# Fitting a minibinder to the strand edge of a SpoVT-AbrB domain

An exposed strand poses a double chemical problem: its backbone needs hydrogen-bond partners, while its side chains need neighbors of suitable shape and charge. At this site on a bacterial SpoVT-AbrB domain-containing protein, the strand mixes hydrophobic and basic residues, with a short helix and an acidic loop nearby.

The target sequence is: MSTLTIKNTRTKVSPGGVITLPVSARKALGMKPKTGSRVTVAVKGDVVLLAPATADGGFRVSPSGQMEVRGDALKVLEGGKERHFYFELDDESHTVALHPWG

The starting minibinder, 76 residues long, is: SREFREMLELLTEVLSEDMGMPEADARRIARAALEYVIADGATFRVTFVSPEAIIRIALRFEGGKWILEVSITDLQ

The binder pairs its third strand with the target's N-terminal strand, while its first helix covers target Leu4 and reaches target Val23, Ser24 and Lys27. Each design is made from, and compared with, the best one so far, called the reference. All structures and outcomes here are computed predictions, plausible but untested by experiment.

## The paired strand and the helix beside it

The first design carries E69K, in the binder's third strand. The original Glu69 rests against target Thr5 and forms a salt bridge with target Lys7. Computed binding goes down sharply, and the starting design remains the reference. The variant cannot be placed on the target with confidence, so its contacts are unknown. A likely cause is that reversing the charge turns attraction to Lys7 into repulsion.

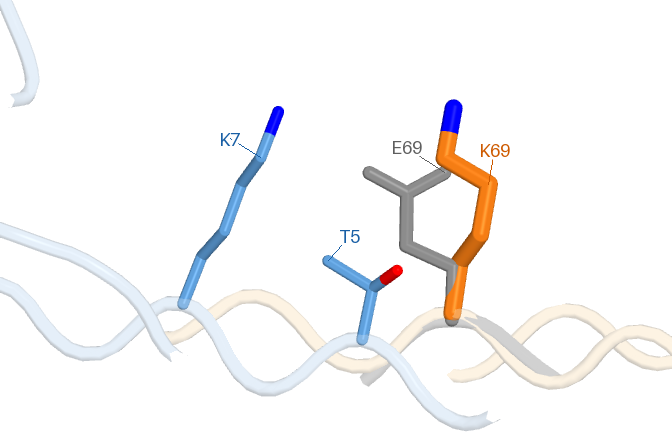
E69K is shown near target Thr5 and Lys7, with the variant laid onto the earlier pose, the old side chain in gray, the new one in orange and target residues in blue. These views use one predicted model apiece and draw its polar contacts as dashes; only those that persist from model to model count as bonds in the text.

In the binder's first helix, E13T replaces a glutamate that touches target Lys27 and pairs with its charge. The calculation strongly favors this design, which becomes the reference. Thr13 sits against target Ser24 and Lys27, and the binder shifts: its Met7 and Leu11 reach target Leu4, and its Asp18 meets target Pro22. In exchange, binder Leu68 lets go of target Thr3 and Leu4, and binder Glu69 leaves target Thr5. The shorter side chain may let the helix settle into a fit worth more than the lost salt bridge.

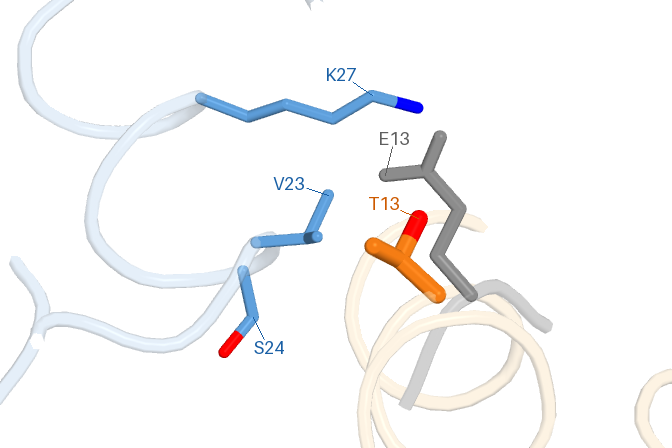
E13T is shown with target Val23, Ser24 and Lys27.

With Thr13 in place, I72Q alters a third-strand isoleucine that leans on target Arg10 and hydrogen-bonds through its backbone to target Thr9. Computed binding stays about level, so the mutation is not kept. Gln72 still touches Arg10 but lacks the bond to Thr9, while binder Glu3 gains one to the backbone of target Met1. The contact with Arg10 apparently does not require a hydrophobic residue.

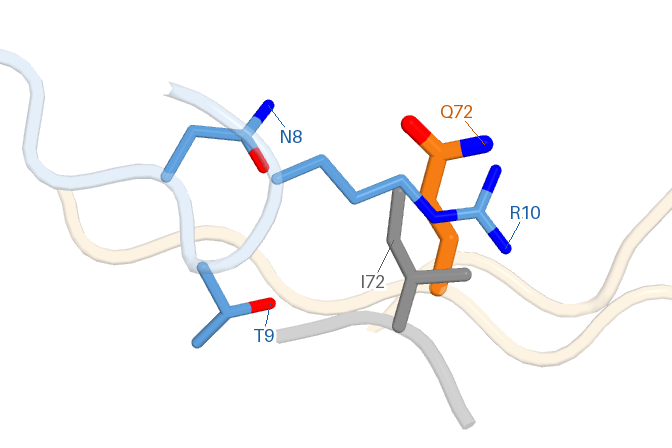
I72Q appears beside target Asn8, Thr9 and Arg10.

## The acidic loop and the basic side of the strand

E6R reverses a charge early in the binder's first helix, where Glu6 has no lasting contact with the target. Computed binding goes up, and the reference now carries both E13T and E6R. Arg6 lies against target Asp91 and Glu92, forms salt bridges with them and hydrogen-bonds to the backbone of target Ser2. Binder Arg2, Glu3 and Gly64 also pick up target Glu92, Met1 and Ser2, respectively, while binder Val70 loses target Asn8. A long, positive side chain probably suits the acidic loop better than another carboxylate.

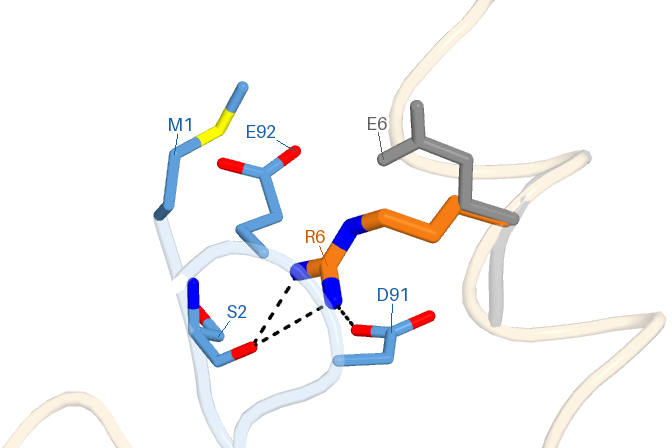
E6R is drawn with target Met1, Ser2, Asp91 and Glu92.

In this reference, binder Ile72 both touches target Arg10 and makes a backbone hydrogen bond to it. I72T substitutes a smaller, polar residue that is still beta-branched. The calculation has no clear preference, and isoleucine stays. Thr72 preserves those interactions, and binder Val70 regains target Asn8. The backbone bond is available to either residue, which may explain the tolerance.

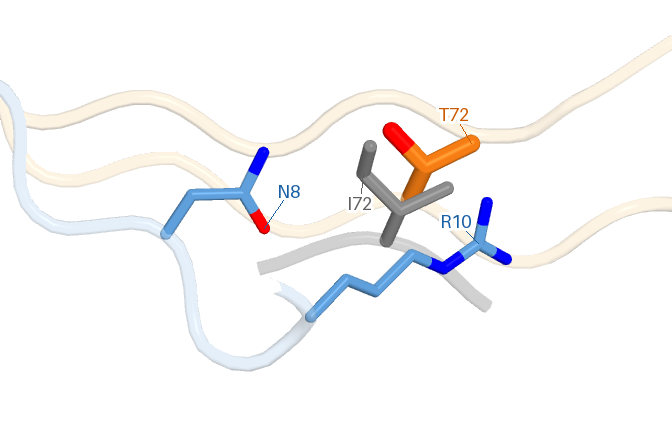
I72T is shown next to target Asn8 and Arg10.

E69D shortens the binder's Glu69, which now lies against target Lys7 without a steady salt bridge. Computed binding is essentially unchanged, as is the reference. Asp69 only grazes Lys7, but binder Ile67 comes into contact with that lysine, among other small adjustments. Set beside E69K, made in the starting design, this suggests that avoiding a positive charge here matters more than reach.

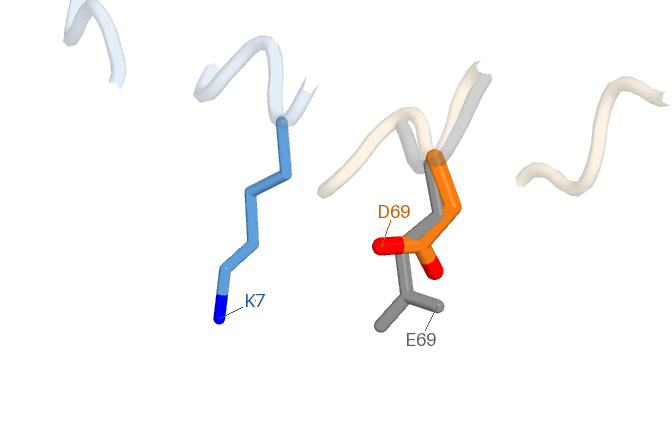
E69D is shown with target Lys7.

On the binder's first helix, E17M puts methionine in place of a glutamate that touches target Val23. The design is neither favored nor disfavored by the calculation and is set aside. Met17 keeps the contact, while the salt bridge from binder Arg2 to target Glu92 disappears. Glutamate's methylene groups may already supply what this valine needs.

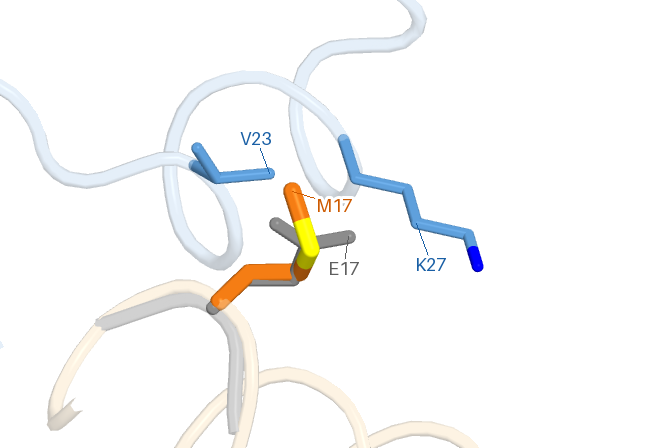
E17M appears with target Val23 and Lys27.

I72R introduces a positive charge where binder Ile72 meets target Arg10 through packing and a backbone hydrogen bond. Computed binding holds steady, and the reference stands. Arg72 keeps the backbone bond despite bringing like charges together. Elsewhere, binder Val70 gains target Asn8 and binder Arg2 loses target Glu92. The flexible arginines can perhaps leave their charges in water, softening the repulsion.

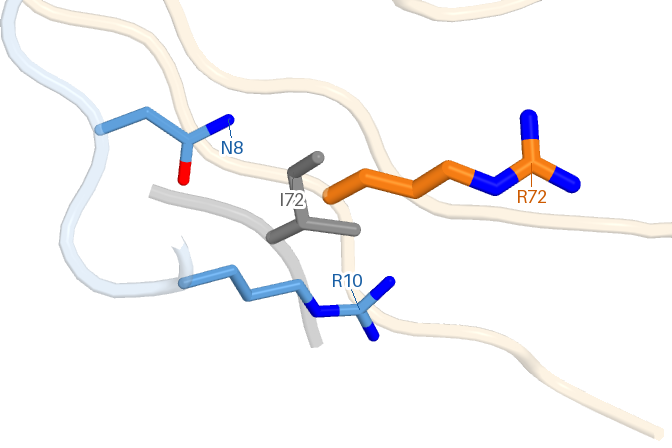
I72R is drawn beside target Asn8 and Arg10.

## Around target Leu4 and Val23

W66F reduces the size of an aromatic residue in the binder's third strand. Trp66 covers target Leu4 and pairs its backbone with target Thr3 and Thr5. This design is strongly disfavored by the calculation, so tryptophan stays. Phe66 makes backbone bonds to target Ser2 and Thr3, losing Thr5 and Leu4, and binder Met7 also comes off Leu4. The larger indole ring seems to support both the hydrophobic cluster and the alignment of the strands.

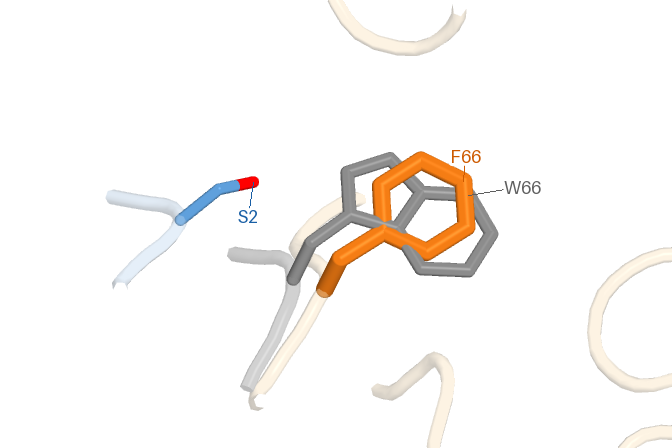
W66F is shown near target Ser2, with the old binder laid onto the new pose.

E17L places a branched hydrocarbon where binder Glu17 meets target Val23. There is no appreciable change in computed binding, and the mutation is left out. Leu17 touches the same valine, with other contacts undisturbed. As with methionine, extra hydrophobicity appears to add little here.

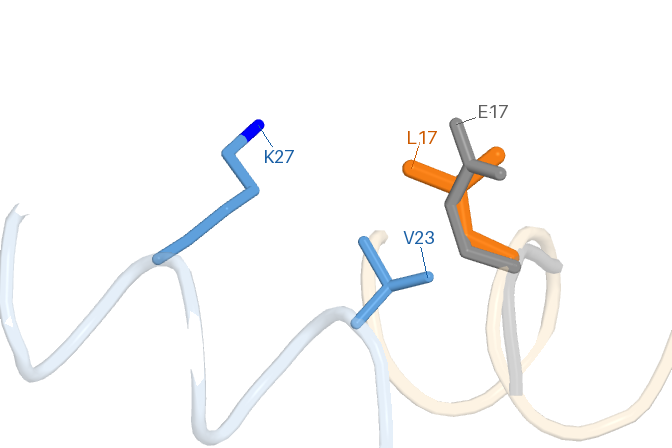
E17L is shown with target Val23 and Lys27.

Binder Leu68 pairs its backbone with target Thr5 and Lys7, and L68Y gives it a bulky aromatic side chain. Computed binding falls steeply, leaving the reference in place. Tyr68 contacts target Ser2 and Leu4 and keeps the bond to Thr5, but loses the one to Lys7. Binder Val70 now pairs with target Thr5, and binder Asp18 slips off target Pro22. Accommodating the ring probably disturbs the strand alignment, a cost that a restored salt bridge from binder Glu69 to target Lys7 does not offset.

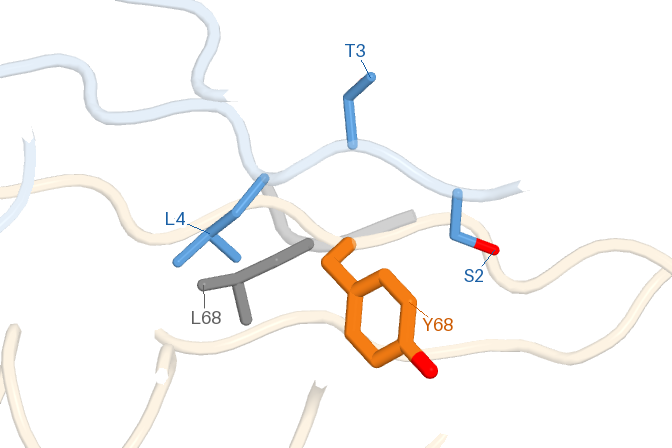
L68Y appears with target Ser2, Thr3 and Leu4, with the old binder superimposed on the new pose.

## The target's N-terminus and the surrounding surface

In the loop before the binder's third strand, G64N adds a side chain to a glycine whose backbone hydrogen-bonds to target Ser2. The calculation treats the two designs about equally, and glycine is retained. Asn64 loses that bond and only brushes target Met1, Ser2 and Thr3, suggesting that the bond contributes little.

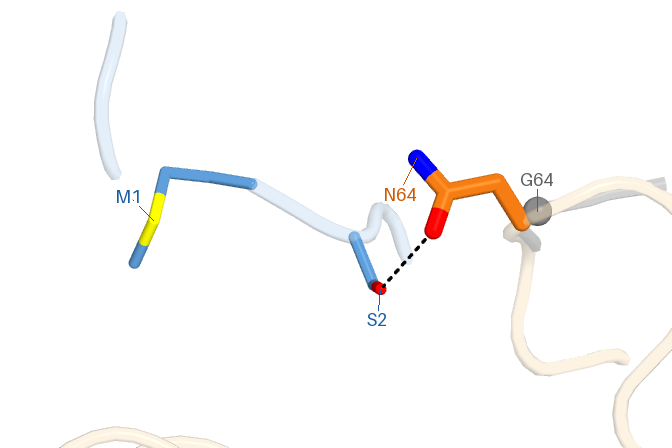
G64N is drawn with target Met1 and Ser2.

R2W replaces the arginine at the start of the binder's first helix, a salt-bridge partner of target Glu92. Computed binding hardly moves, and the reference is kept. Trp2 finds no stable partner, and binder Arg6 also loses its hold on Glu92. The benefit of E6R may therefore owe more to target Asp91 and Ser2, or to removing a negative charge, than to Glu92.

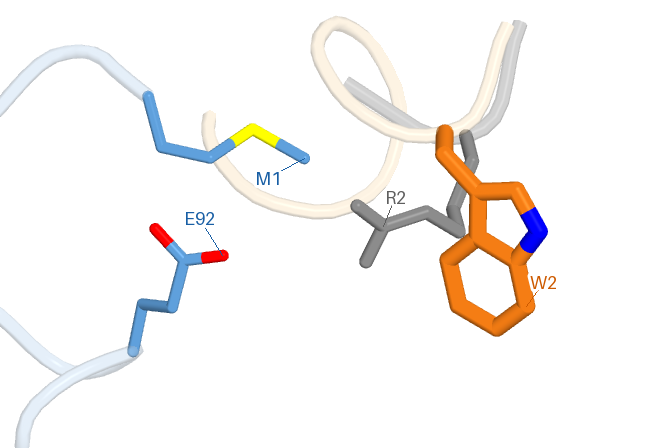
R2W is shown with target Met1 and Glu92.

E17Q removes the charge of binder Glu17, beside target Val23, while roughly preserving its shape. The calculation is indifferent, so Glu17 remains. Gln17 maintains the contact, and binder Arg2 parts from target Glu92. Since glutamate, glutamine, methionine and leucine all fare alike, a side chain that reaches the valine seems sufficient.

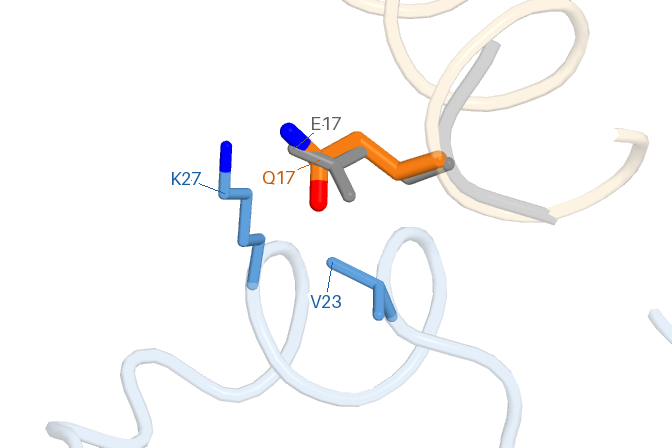
E17Q appears alongside target Val23 and Lys27.

V49I enlarges a residue in the binder's first strand that makes no persistent contact with the target. Computed binding is much the same, and the mutation is not carried forward. Ile49 does not engage the target either, which probably accounts for the result. Binder Glu3 loses touch with target Met1, for no evident reason.

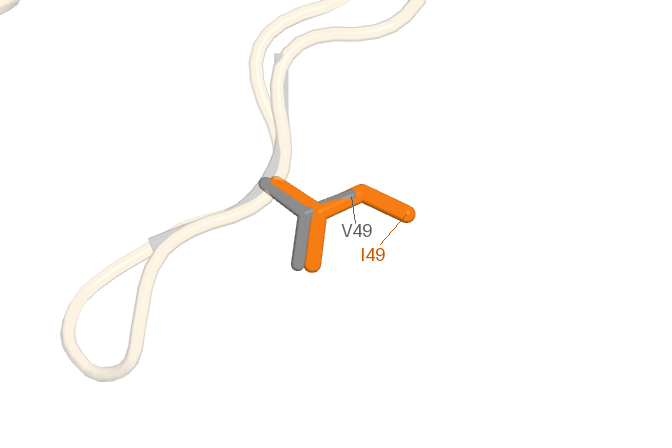
V49I is shown with no target residue near enough to draw.

## The middle of the strand and the start of the target helix

L68S puts a small, polar residue at binder Leu68, whose backbone pairs with target Thr5 and Lys7. The design is disfavored by the calculation, and leucine stays. The pose shifts so that Ser68 pairs with target Thr3 and Thr5 and touches Leu4, while binder Arg6 loses its bond to target Ser2. Both serine and tyrosine alter the pairing, so leucine's size and hydrophobicity may help hold the strands in register.

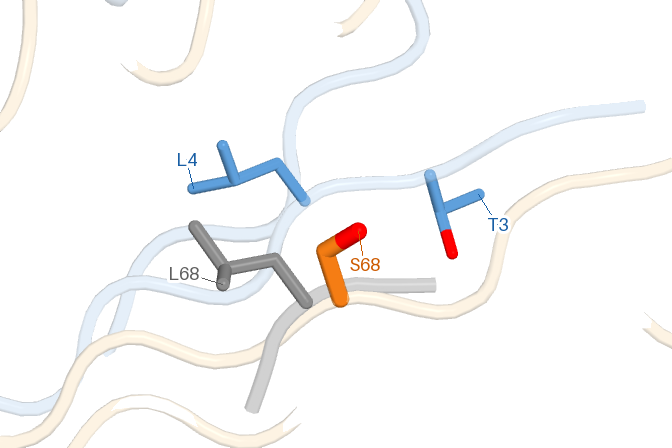
L68S is drawn with target Thr3 and Leu4, with the old binder laid onto the new pose.

D18T changes a residue in the binder's first helix. Asp18 nestles against target Pro22 and Ser24, hydrogen-bonding to the backbone of Val23 and Ser24 and to the Ser24 side chain. Computed binding goes down by a wide margin, and the reference holds. No reliable pose emerges for the variant. Aspartate probably caps the exposed amide groups at the start of the target helix, a role that threonine's neutral hydroxyl would fill poorly.

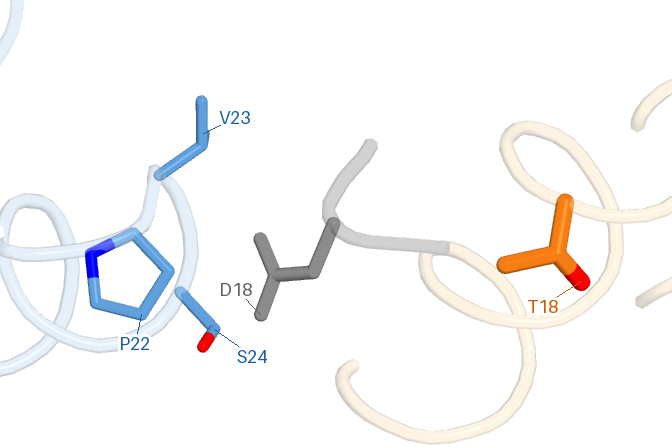
D18T is shown with target Pro22, Val23 and Ser24, with the variant laid onto the earlier pose.

## What the whole interface asks of a binder

The best design overall combines E13T and E6R, and its computed binding is far above that of the start.

Its sequence is: SREFRRMLELLTTVLSEDMGMPEADARRIARAALEYVIADGATFRVTFVSPEAIIRIALRFEGGKWILEVSITDLQ

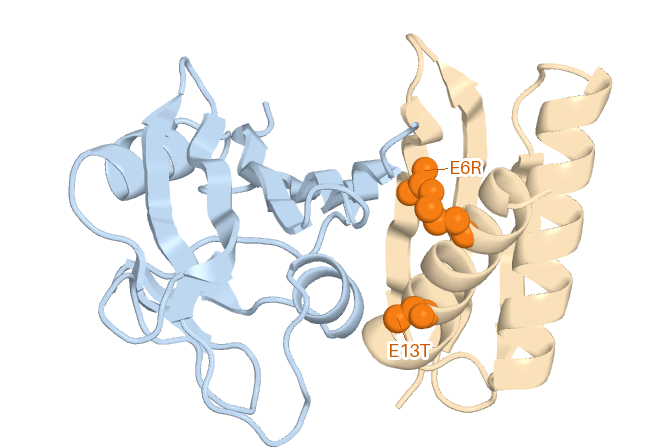
The final complex shows the target in pale blue and the binder in pale orange, with the side chains introduced by E6R and E13T as orange spheres.

The predictions favor a binder that pairs the backbone of residues 66, 68 and 70 with the target's strand and surrounds target Leu4 with hydrophobic side chains, here Met7, Leu10, Leu11 and Trp66. Along the binder's strand, they prefer a large tryptophan at 66 and a medium-sized leucine at 68. Along its helix, they favor aspartate at 18 to cap the target helix, a compact threonine at 13, and arginine at 6 facing the acidic loop.

Binder positions 17 and 72 accept varied chemistry, 69 accepts either acidic residue, and the substitutions tried at 2, 49 and 64 make little difference. The predictions argue against lysine at 69 opposite target Lys7, a smaller ring at 66, a bulky aromatic or small polar residue at 68, and trading the carboxylate at 18 for a hydroxyl.